Target, the Helicobacter RQC P-site tRNA stabilizing factor: MRIDKFLQSVGLVKRRVLATDMCNVGAVWLNGSCAKASKEVKAGDTISLHYLKGIEEYTILQIPALKNVPRKDTHLYIAPKTKE

Starting antibody Fv: VH: EVQLVESGGGLVQPGGSLRLSCAASGFTFFRSVMNWVRQAPGKGLEWVGEILNRINGYTTHYAESVKGRFTISRDDSKNSLYLQMNSLKTEDTAVYYCARTFYRFIGGIIRQDKNAPWGQGTTVTVSS VL: DIVMTQTPLSLSVTPGQPASISCKSSQSVLNPYGTILLNWVLQKPGQSPQRLIYEASNRSSGVPDRFSGSGSGTDFTLKISRVEAEDVGVYYCMQGVGKTTFGQGTKLEIK

Structure prediction before any mutation:
Amino acid sequence: MRIDKFLQSVGLVKRRVLATDMCNVGAVWLNGSCAKASKEVKAGDTISLHYLKGIEEYTILQIPALKNVPRKDTHLYIAPKTKE
Amino acid sequence: EVQLVESGGGLVQPGGSLRLSCAASGFTFFRSVMNWVRQAPGKGLEWVGEILNRINGYTTHYAESVKGRFTISRDDSKNSLYLQMNSLKTEDTAVYYCARTFYRFIGGIIRQDKNAPWGQGTTVTVSS
Amino acid sequence: DIVMTQTPLSLSVTPGQPASISCKSSQSVLNPYGTILLNWVLQKPGQSPQRLIYEASNRSSGVPDRFSGSGSGTDFTLKISRVEAEDVGVYYCMQGVGKTTFGQGTKLEIK
Repeated sequence: MRIDKFLQSVGLVKRRVLATDMCNVGAVWLNGSCAKASKEVKAGDTISLHYLKGIEEYTILQIPALKNVPRKDTHLYIAPKTKE
Repeated sequence: EVQLVESGGGLVQPGGSLRLSCAASGFTFFRSVMNWVRQAPGKGLEWVGEILNRINGYTTHYAESVKGRFTISRDDSKNSLYLQMNSLKTEDTAVYYCARTFYRFIGGIIRQDKNAPWGQGTTVTVSS
Repeated sequence: DIVMTQTPLSLSVTPGQPASISCKSSQSVLNPYGTILLNWVLQKPGQSPQRLIYEASNRSSGVPDRFSGSGSGTDFTLKISRVEAEDVGVYYCMQGVGKTTFGQGTKLEIK
């Protein structure tokens, strides 16, 4: 699954076009490297979202089959890594 | 030429409302973080609040002194920043400036741009 | 909120002499990317504020090289190597980490 689609599917980014824009400006990192919107993700990968006020990090637990994961189920697909 | 022009200031009674505007030109407005800063007569600069850019979700933050009373908004199609001020108090009397911060990613690091314009200000007077 | 403390609050300087202004922050002014978000702003009499220095030591466009910024951690300094008459005004340090805050200001006057 493409990283821009994944971010929208699990609700980390509200719209897919916004996830794509974030990739284009270098705000999305996969396993320590800047990711293009077309980069594919897999279970075990680390995503870092570089916001102006801070970095949010997540581990991918599994890839969803659904277009939109219900909010109650997001914990099945991603885990936060926000404490260093 | 980078330019910011504030408008909408005036005299208002305590408890009243006022809306300020800031017209921007000469830069990429939708990528900029926009700020309101005020200065009471004879006092120093006080940050009022900010509105982040599109990629950061247009998130707003406010100084505690104005939280719940003031609302910052923007219209990127009009290159315009707004400040809606409600429940005005005499201590809100000030010159209000708009200002931008432009951030770029350079090698995974966020850096500020060389240019950080301020507007000329618009005066708000809250008096009985 | 990060408190910014300037010293002195007032300076009176003979033209051609140096000036130095200290700014201390109550905590780190590094953003999550390691950038020092410490700026210096000048407000000349009757004018709007203008940024002089960004990221502690970088001069903004059009700022003369007699202005220099330095410092790290929580201690920062603005220096003017040779004060000129057009340098009069109020100097503010400010930080951009979290909610923006300003120092109290330092008024620079010519003797």

The site centred on target loop residue L52, which was surrounded by heavy chain (HC) residues L52, N56, Y103 and I110. HC I55 lay against a target helix, HC F105 against target A27 and H50, and light chain (LC) Y33 against the strands flanking the loop. HC E50 formed a salt bridge with target K53. Numbering is sequential along each chain. All structures and outcomes were computed from models of the interface, not measured.

Swapping in HC I55S and LC G98W gave a far weaker predicted binder than the start. The isoleucine had covered target M22 and V25, while the glycine only grazed target K53. The variant could not be placed reliably, but serine may have been too small and polar for that greasy patch, or tryptophan too bulky.

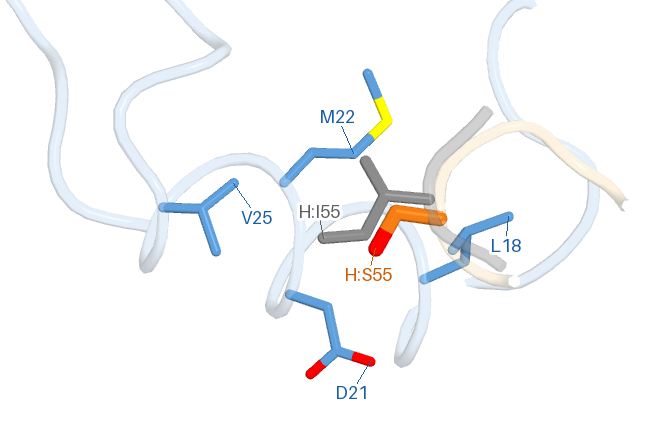
HC I55S laid onto the earlier pose, with the old side chain gray, the new orange, and target L18, D21, M22 and V25 blue. Only one of the repeated predictions is pictured each time, with dashes for its possible hydrogen bonds; some don't hold up in repeat predictions, and the text doesn't count them.

The predicted affinity of the HC I110M, LC Y33R variant came out behind the running best. No dependable pose emerged. The isoleucine had touched target L52, and the tyrosine had rested on target H50 and I55 while hydrogen bonding to the Y51 backbone. Flexible replacements may have fitted less snugly.

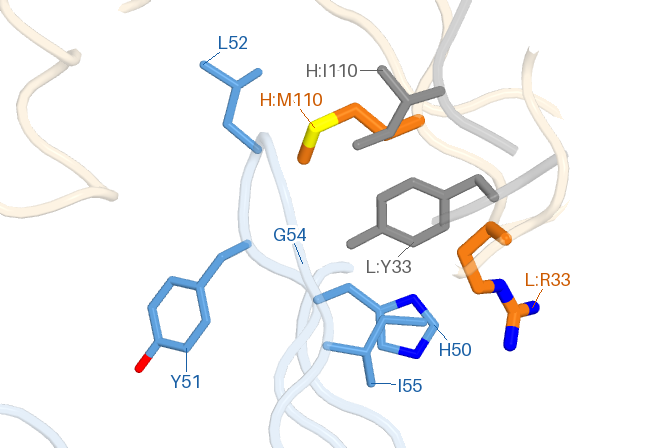
LC Y33R and HC I110M beside target H50, Y51, L52, G54 and I55.

As a variant of the running best, HC I55L with HC G108T was predicted to bind about equally well. Leucine kept target M22 and traded V25 for L18, apparently preserving the hydrophobic cover. Threonine, like glycine, only skimmed the target. A salt bridge also appeared between HC R31 and target D21, but neither mutation was kept.

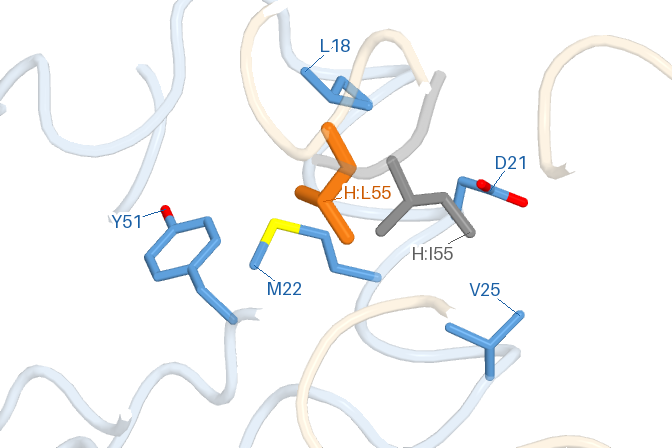
HC I55L beside target L18, D21, M22, V25 and Y51.

With HC F105M and HC G108D swapped in, the binder ended up weaker in prediction, and its pose was uncertain. The mutations removed a ring from target A27 and H50 and put a charge where glycine had brushed target W29 and H50. Either could have been responsible.

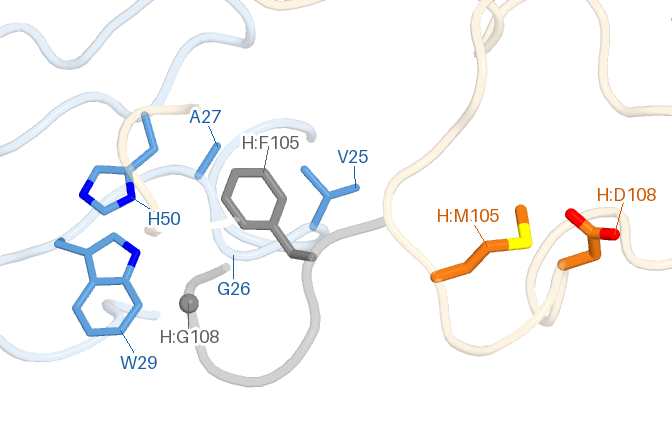
HC F105M and G108D laid onto the earlier pose, near target V25, G26, A27, W29 and H50.

The computed affinity of the LC G96Y, LC G98Y variant came out about even, and the start remained the running best. Neither tyrosine settled against the target. New contacts elsewhere, including HC R54 against target L18, brought no net gain.

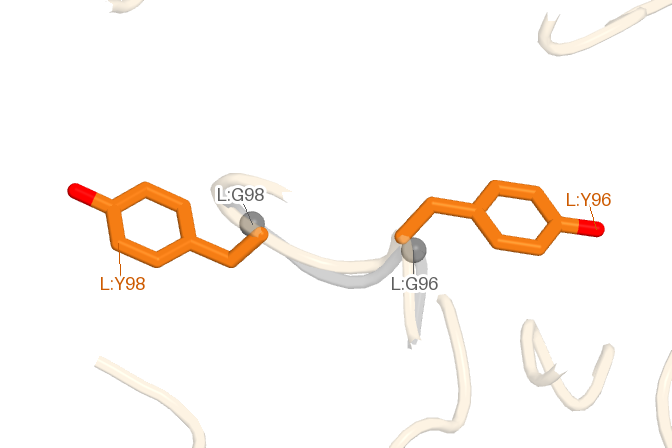
LC G96Y and G98Y, with the old binder laid onto the new pose and no target residue close enough to draw.

The variant combining HC N56I, HC Y103V and LC Y33T was a far weaker predicted binder, with no trustworthy pose. The asparagine had hydrogen bonded to the backbone of target L52, which an isoleucine side chain cannot do. Both tyrosine rings also left the interface, so several losses probably added up.

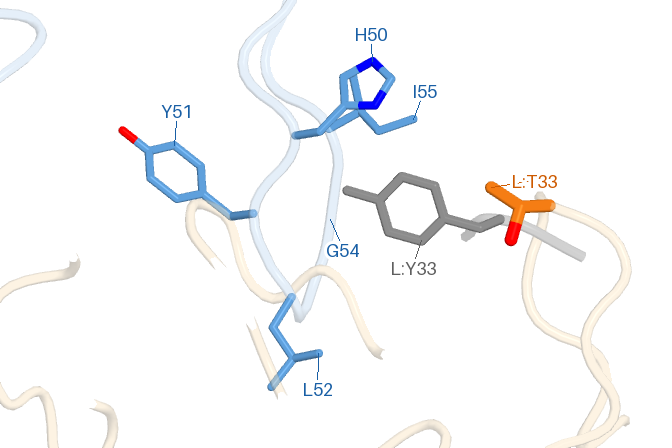
LC Y33T laid onto the earlier pose, beside target H50, Y51, L52, G54 and I55.

Swapping in HC F30R and HC R31L produced a stronger predicted binder, which became the running best. Neither old residue had held a steady contact. Now the arginine formed a salt bridge with target D21 and the leucine met target V25, matching both the acidic and the hydrophobic parts of the helix. HC R54 came to rest on target L18, though near the like charge of target R15.

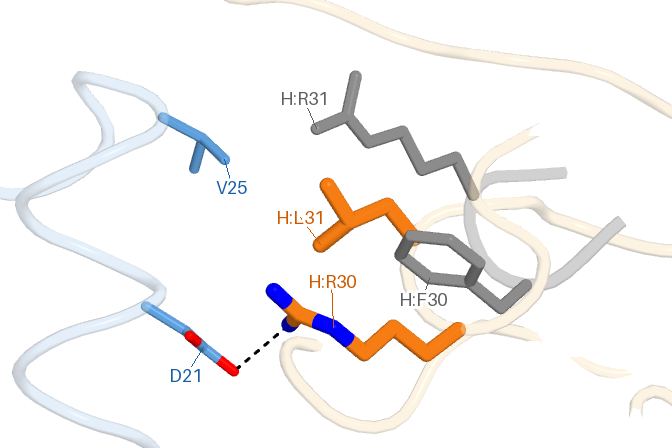
HC F30R and R31L beside target D21 and V25.

Set against this running best, the modelled affinity of the HC F105L, G108Q, I110M variant came out behind. Leucine gave up the ring's contacts with target G26, A27 and H50, methionine lost target L52, and glutamine only brushed target W29. Thinner packing was the likely cost.

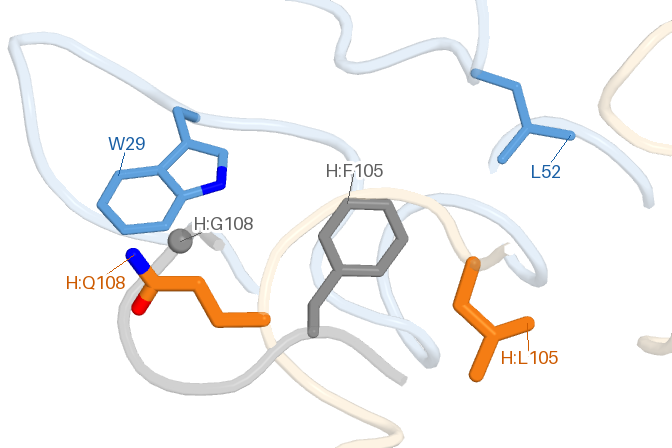
HC F105L and G108Q near target W29 and L52, with the old binder laid onto the new pose.

As a variant of the running best, HC F105M with LC G98Y was a stronger predicted binder, and both mutations were carried forward. Methionine kept target G26, A27 and H50 and also reached V25. The tyrosine made no lasting contact, though an indirect contribution could not be excluded. This hinted that HC G108D had caused the earlier setback with methionine, although the backgrounds differed.

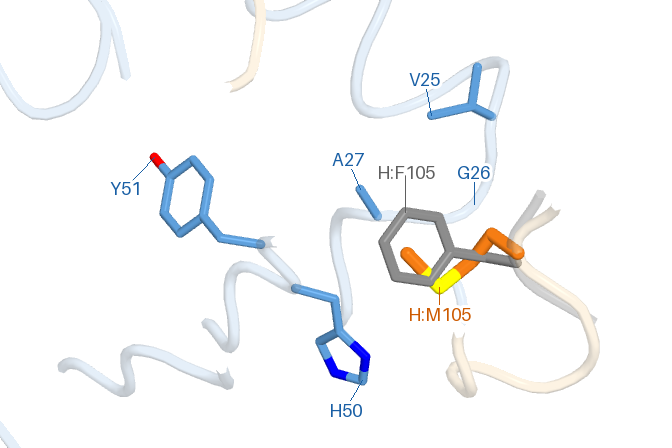
HC F105M beside target V25, G26, A27, H50 and Y51.

With HC Y103F, LC P32G and LC Y33F swapped in, predicted binding ended up far weaker. LC F33 still touched target H50 and I55 but, lacking a hydroxyl, lost the hydrogen bonds to the target backbone at Y51 and G54. HC F103 left target L52, LC G32 left target K53, and a bond from the HC G108 backbone to target H50 disappeared. Aromatic rings alone seemed not to suffice, though losing the rigid proline may also have mattered.

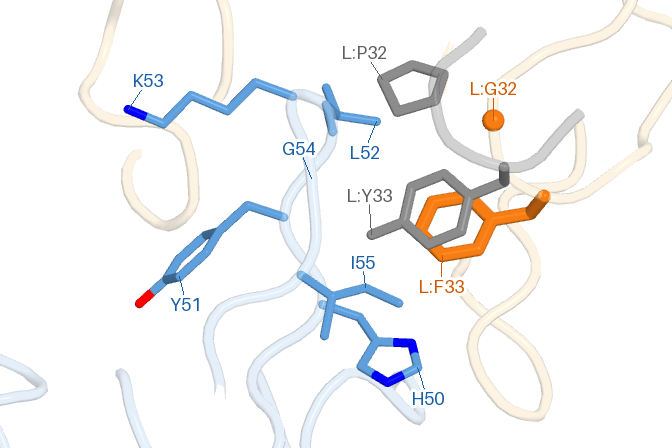
LC Y33F and P32G beside target H50 through I55.

The predicted affinity of the HC Y103L, LC P32E variant came out far behind. Leucine still touched target L52, but glutamate only grazed target K53, where proline had sat closely. The opposite charges formed no salt bridge. These modest changes did not fully explain so large a drop.

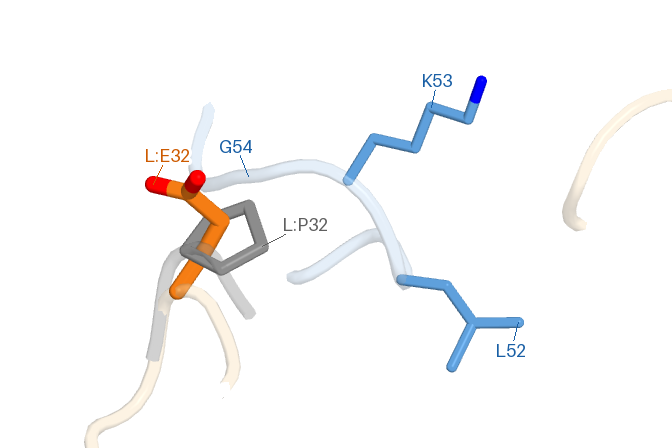
LC P32E beside target L52, K53 and G54.

HC I110D with LC Y33D made a far weaker binder in the model, one that could not be positioned with confidence. The old residues had covered target H50, Y51, L52, G54 and I55. Short, charged aspartates are costly to bury and probably could not replace that cover.

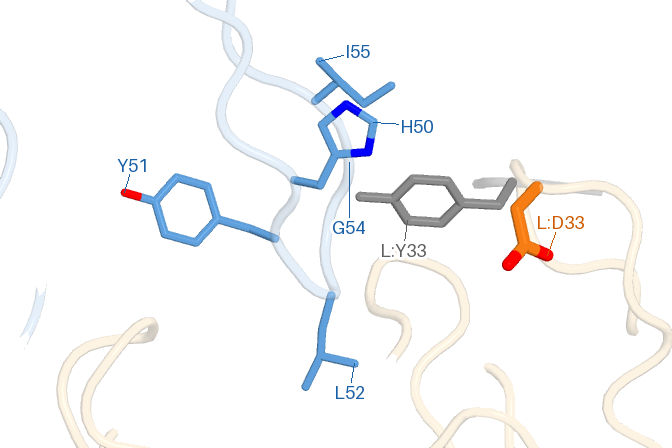
LC Y33D laid onto the earlier pose, beside target H50, Y51, L52, G54 and I55.

Swapping in HC V33T, HC M105F and LC P32N left the binder far weaker in prediction. Phenylalanine sat on target Y51 and L52, away from methionine's patch around target A27, and threonine lost valine's faint touch on target L52. Asparagine replaced proline's packing with a hydrogen bond to the target K53 backbone, which apparently did not make up for the rearrangement.

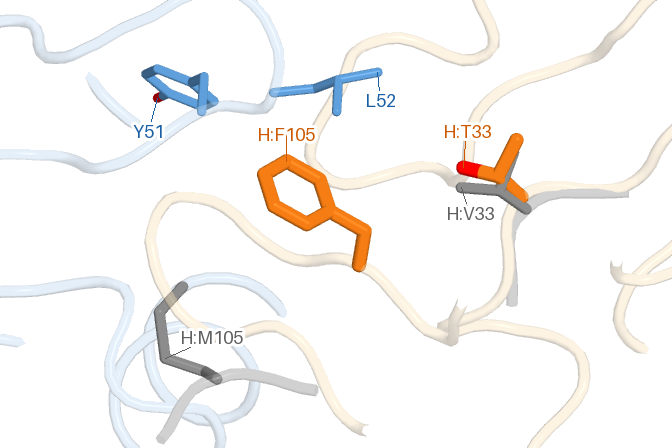
HC M105F and V33T near target Y51 and L52, with the old binder laid onto the new pose.

The computed affinity of the HC I55M, HC Y103S variant fell far behind the running best. Isoleucine had nestled among target L18, D21, M22 and Y51, whereas methionine met M22 and A27. Serine did not reach target L52 as tyrosine had, so the hold on both helix and loop probably loosened.

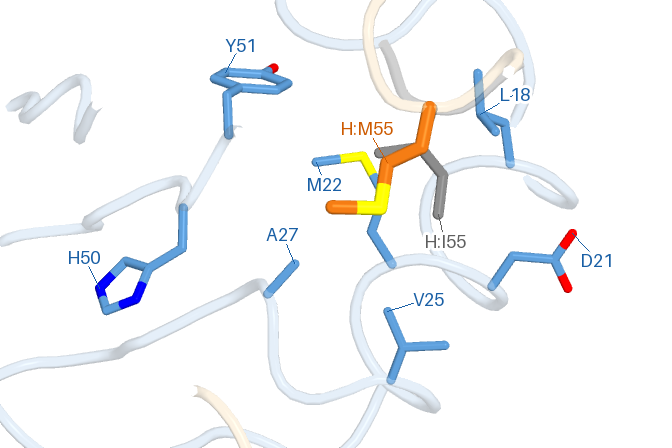
HC I55M beside target L18, D21, M22, V25, A27, H50 and Y51.

The variant carrying HC M105F, HC I110L and LC N31H was a stronger predicted binder and became the running best. This time phenylalanine lay on target G26, A27 and H50, and its backbone hydrogen bonded to that of target V25, suggesting that its fit depended on the accompanying mutations. Leucine kept target L52, which histidine just brushed. HC F102 and R104 gained target V25 and LC Y33 gained target L52, while the HC G108 bond to target H50 and the LC P32 contact with target K53 were lost. No single mutation could be credited.

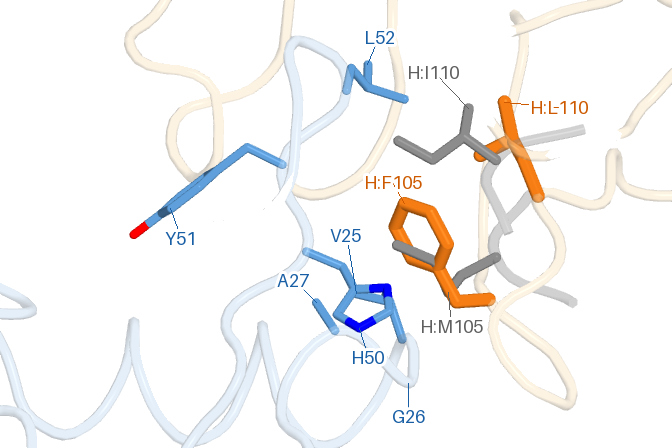
HC M105F and I110L beside target V25, G26, A27, H50, Y51 and L52.

With HC L31I and HC N56W swapped in, the binder ended up far weaker in prediction, without a reliable pose. The leucine had by now been resting on target D21, and the asparagine had bonded to the target L52 backbone. Tryptophan was probably too large for that role, though the branched isoleucine may have contributed.

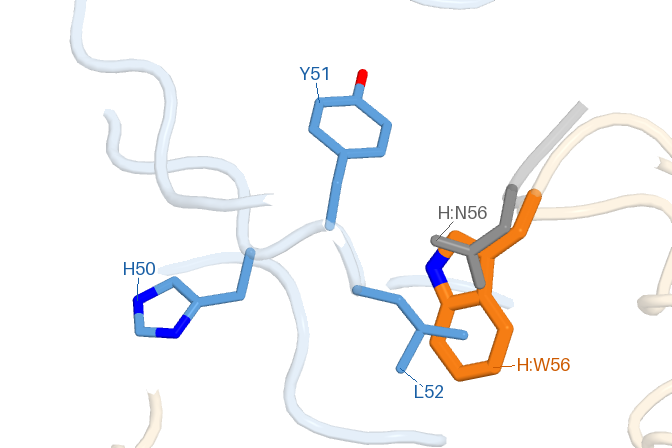
HC N56W beside target H50, Y51 and L52.

The best design overall carried HC F30R, R31L and I110L with LC N31H and G98Y, and had phenylalanine restored at HC 105. It was predicted to bind far better than the start, with a confidently modelled interface.

Final sequence: VH: EVQLVESGGGLVQPGGSLRLSCAASGFTFRLSVMNWVRQAPGKGLEWVGEILNRINGYTTHYAESVKGRFTISRDDSKNSLYLQMNSLKTEDTAVYYCARTFYRFIGGILRQDKNAPWGQGTTVTVSS VL: DIVMTQTPLSLSVTPGQPASISCKSSQSVLHPYGTILLNWVLQKPGQSPQRLIYEASNRSSGVPDRFSGSGSGTDFTLKISRVEAEDVGVYYCMQGVYKTTFGQGTKLEIK

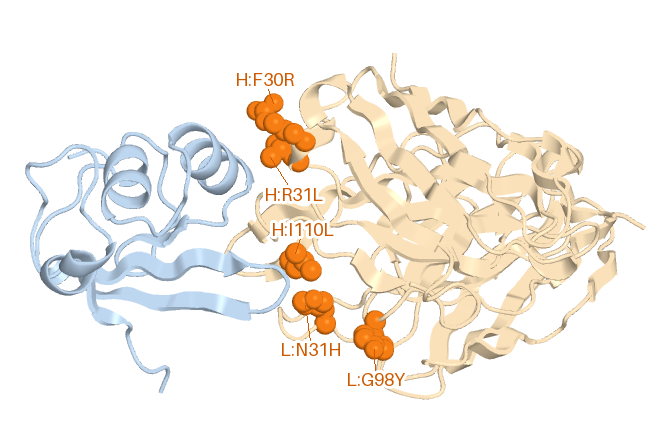
The final complex, with the target pale blue, the binder pale orange and side chains that differ from the start as orange spheres.

The predictions favored a binder that enclosed target L52 and hydrogen bonded to the backbone around it, using tyrosine at LC 33 and HC 103, asparagine at HC 56, and leucine or isoleucine at HC 110. Along the helix, they favored arginine at HC 30 opposite target D21, paired with leucine at HC 31, and isoleucine or leucine at HC 55. The patch at target G26, A27 and H50 suited phenylalanine or methionine at HC 105, depending on context. The changes to avoid, all tested only in combination, were replacing LC P32, LC Y33, HC N56 or HC Y103, putting small polar or charged residues at the hydrophobic contacts, and using methionine at HC 55 or 110.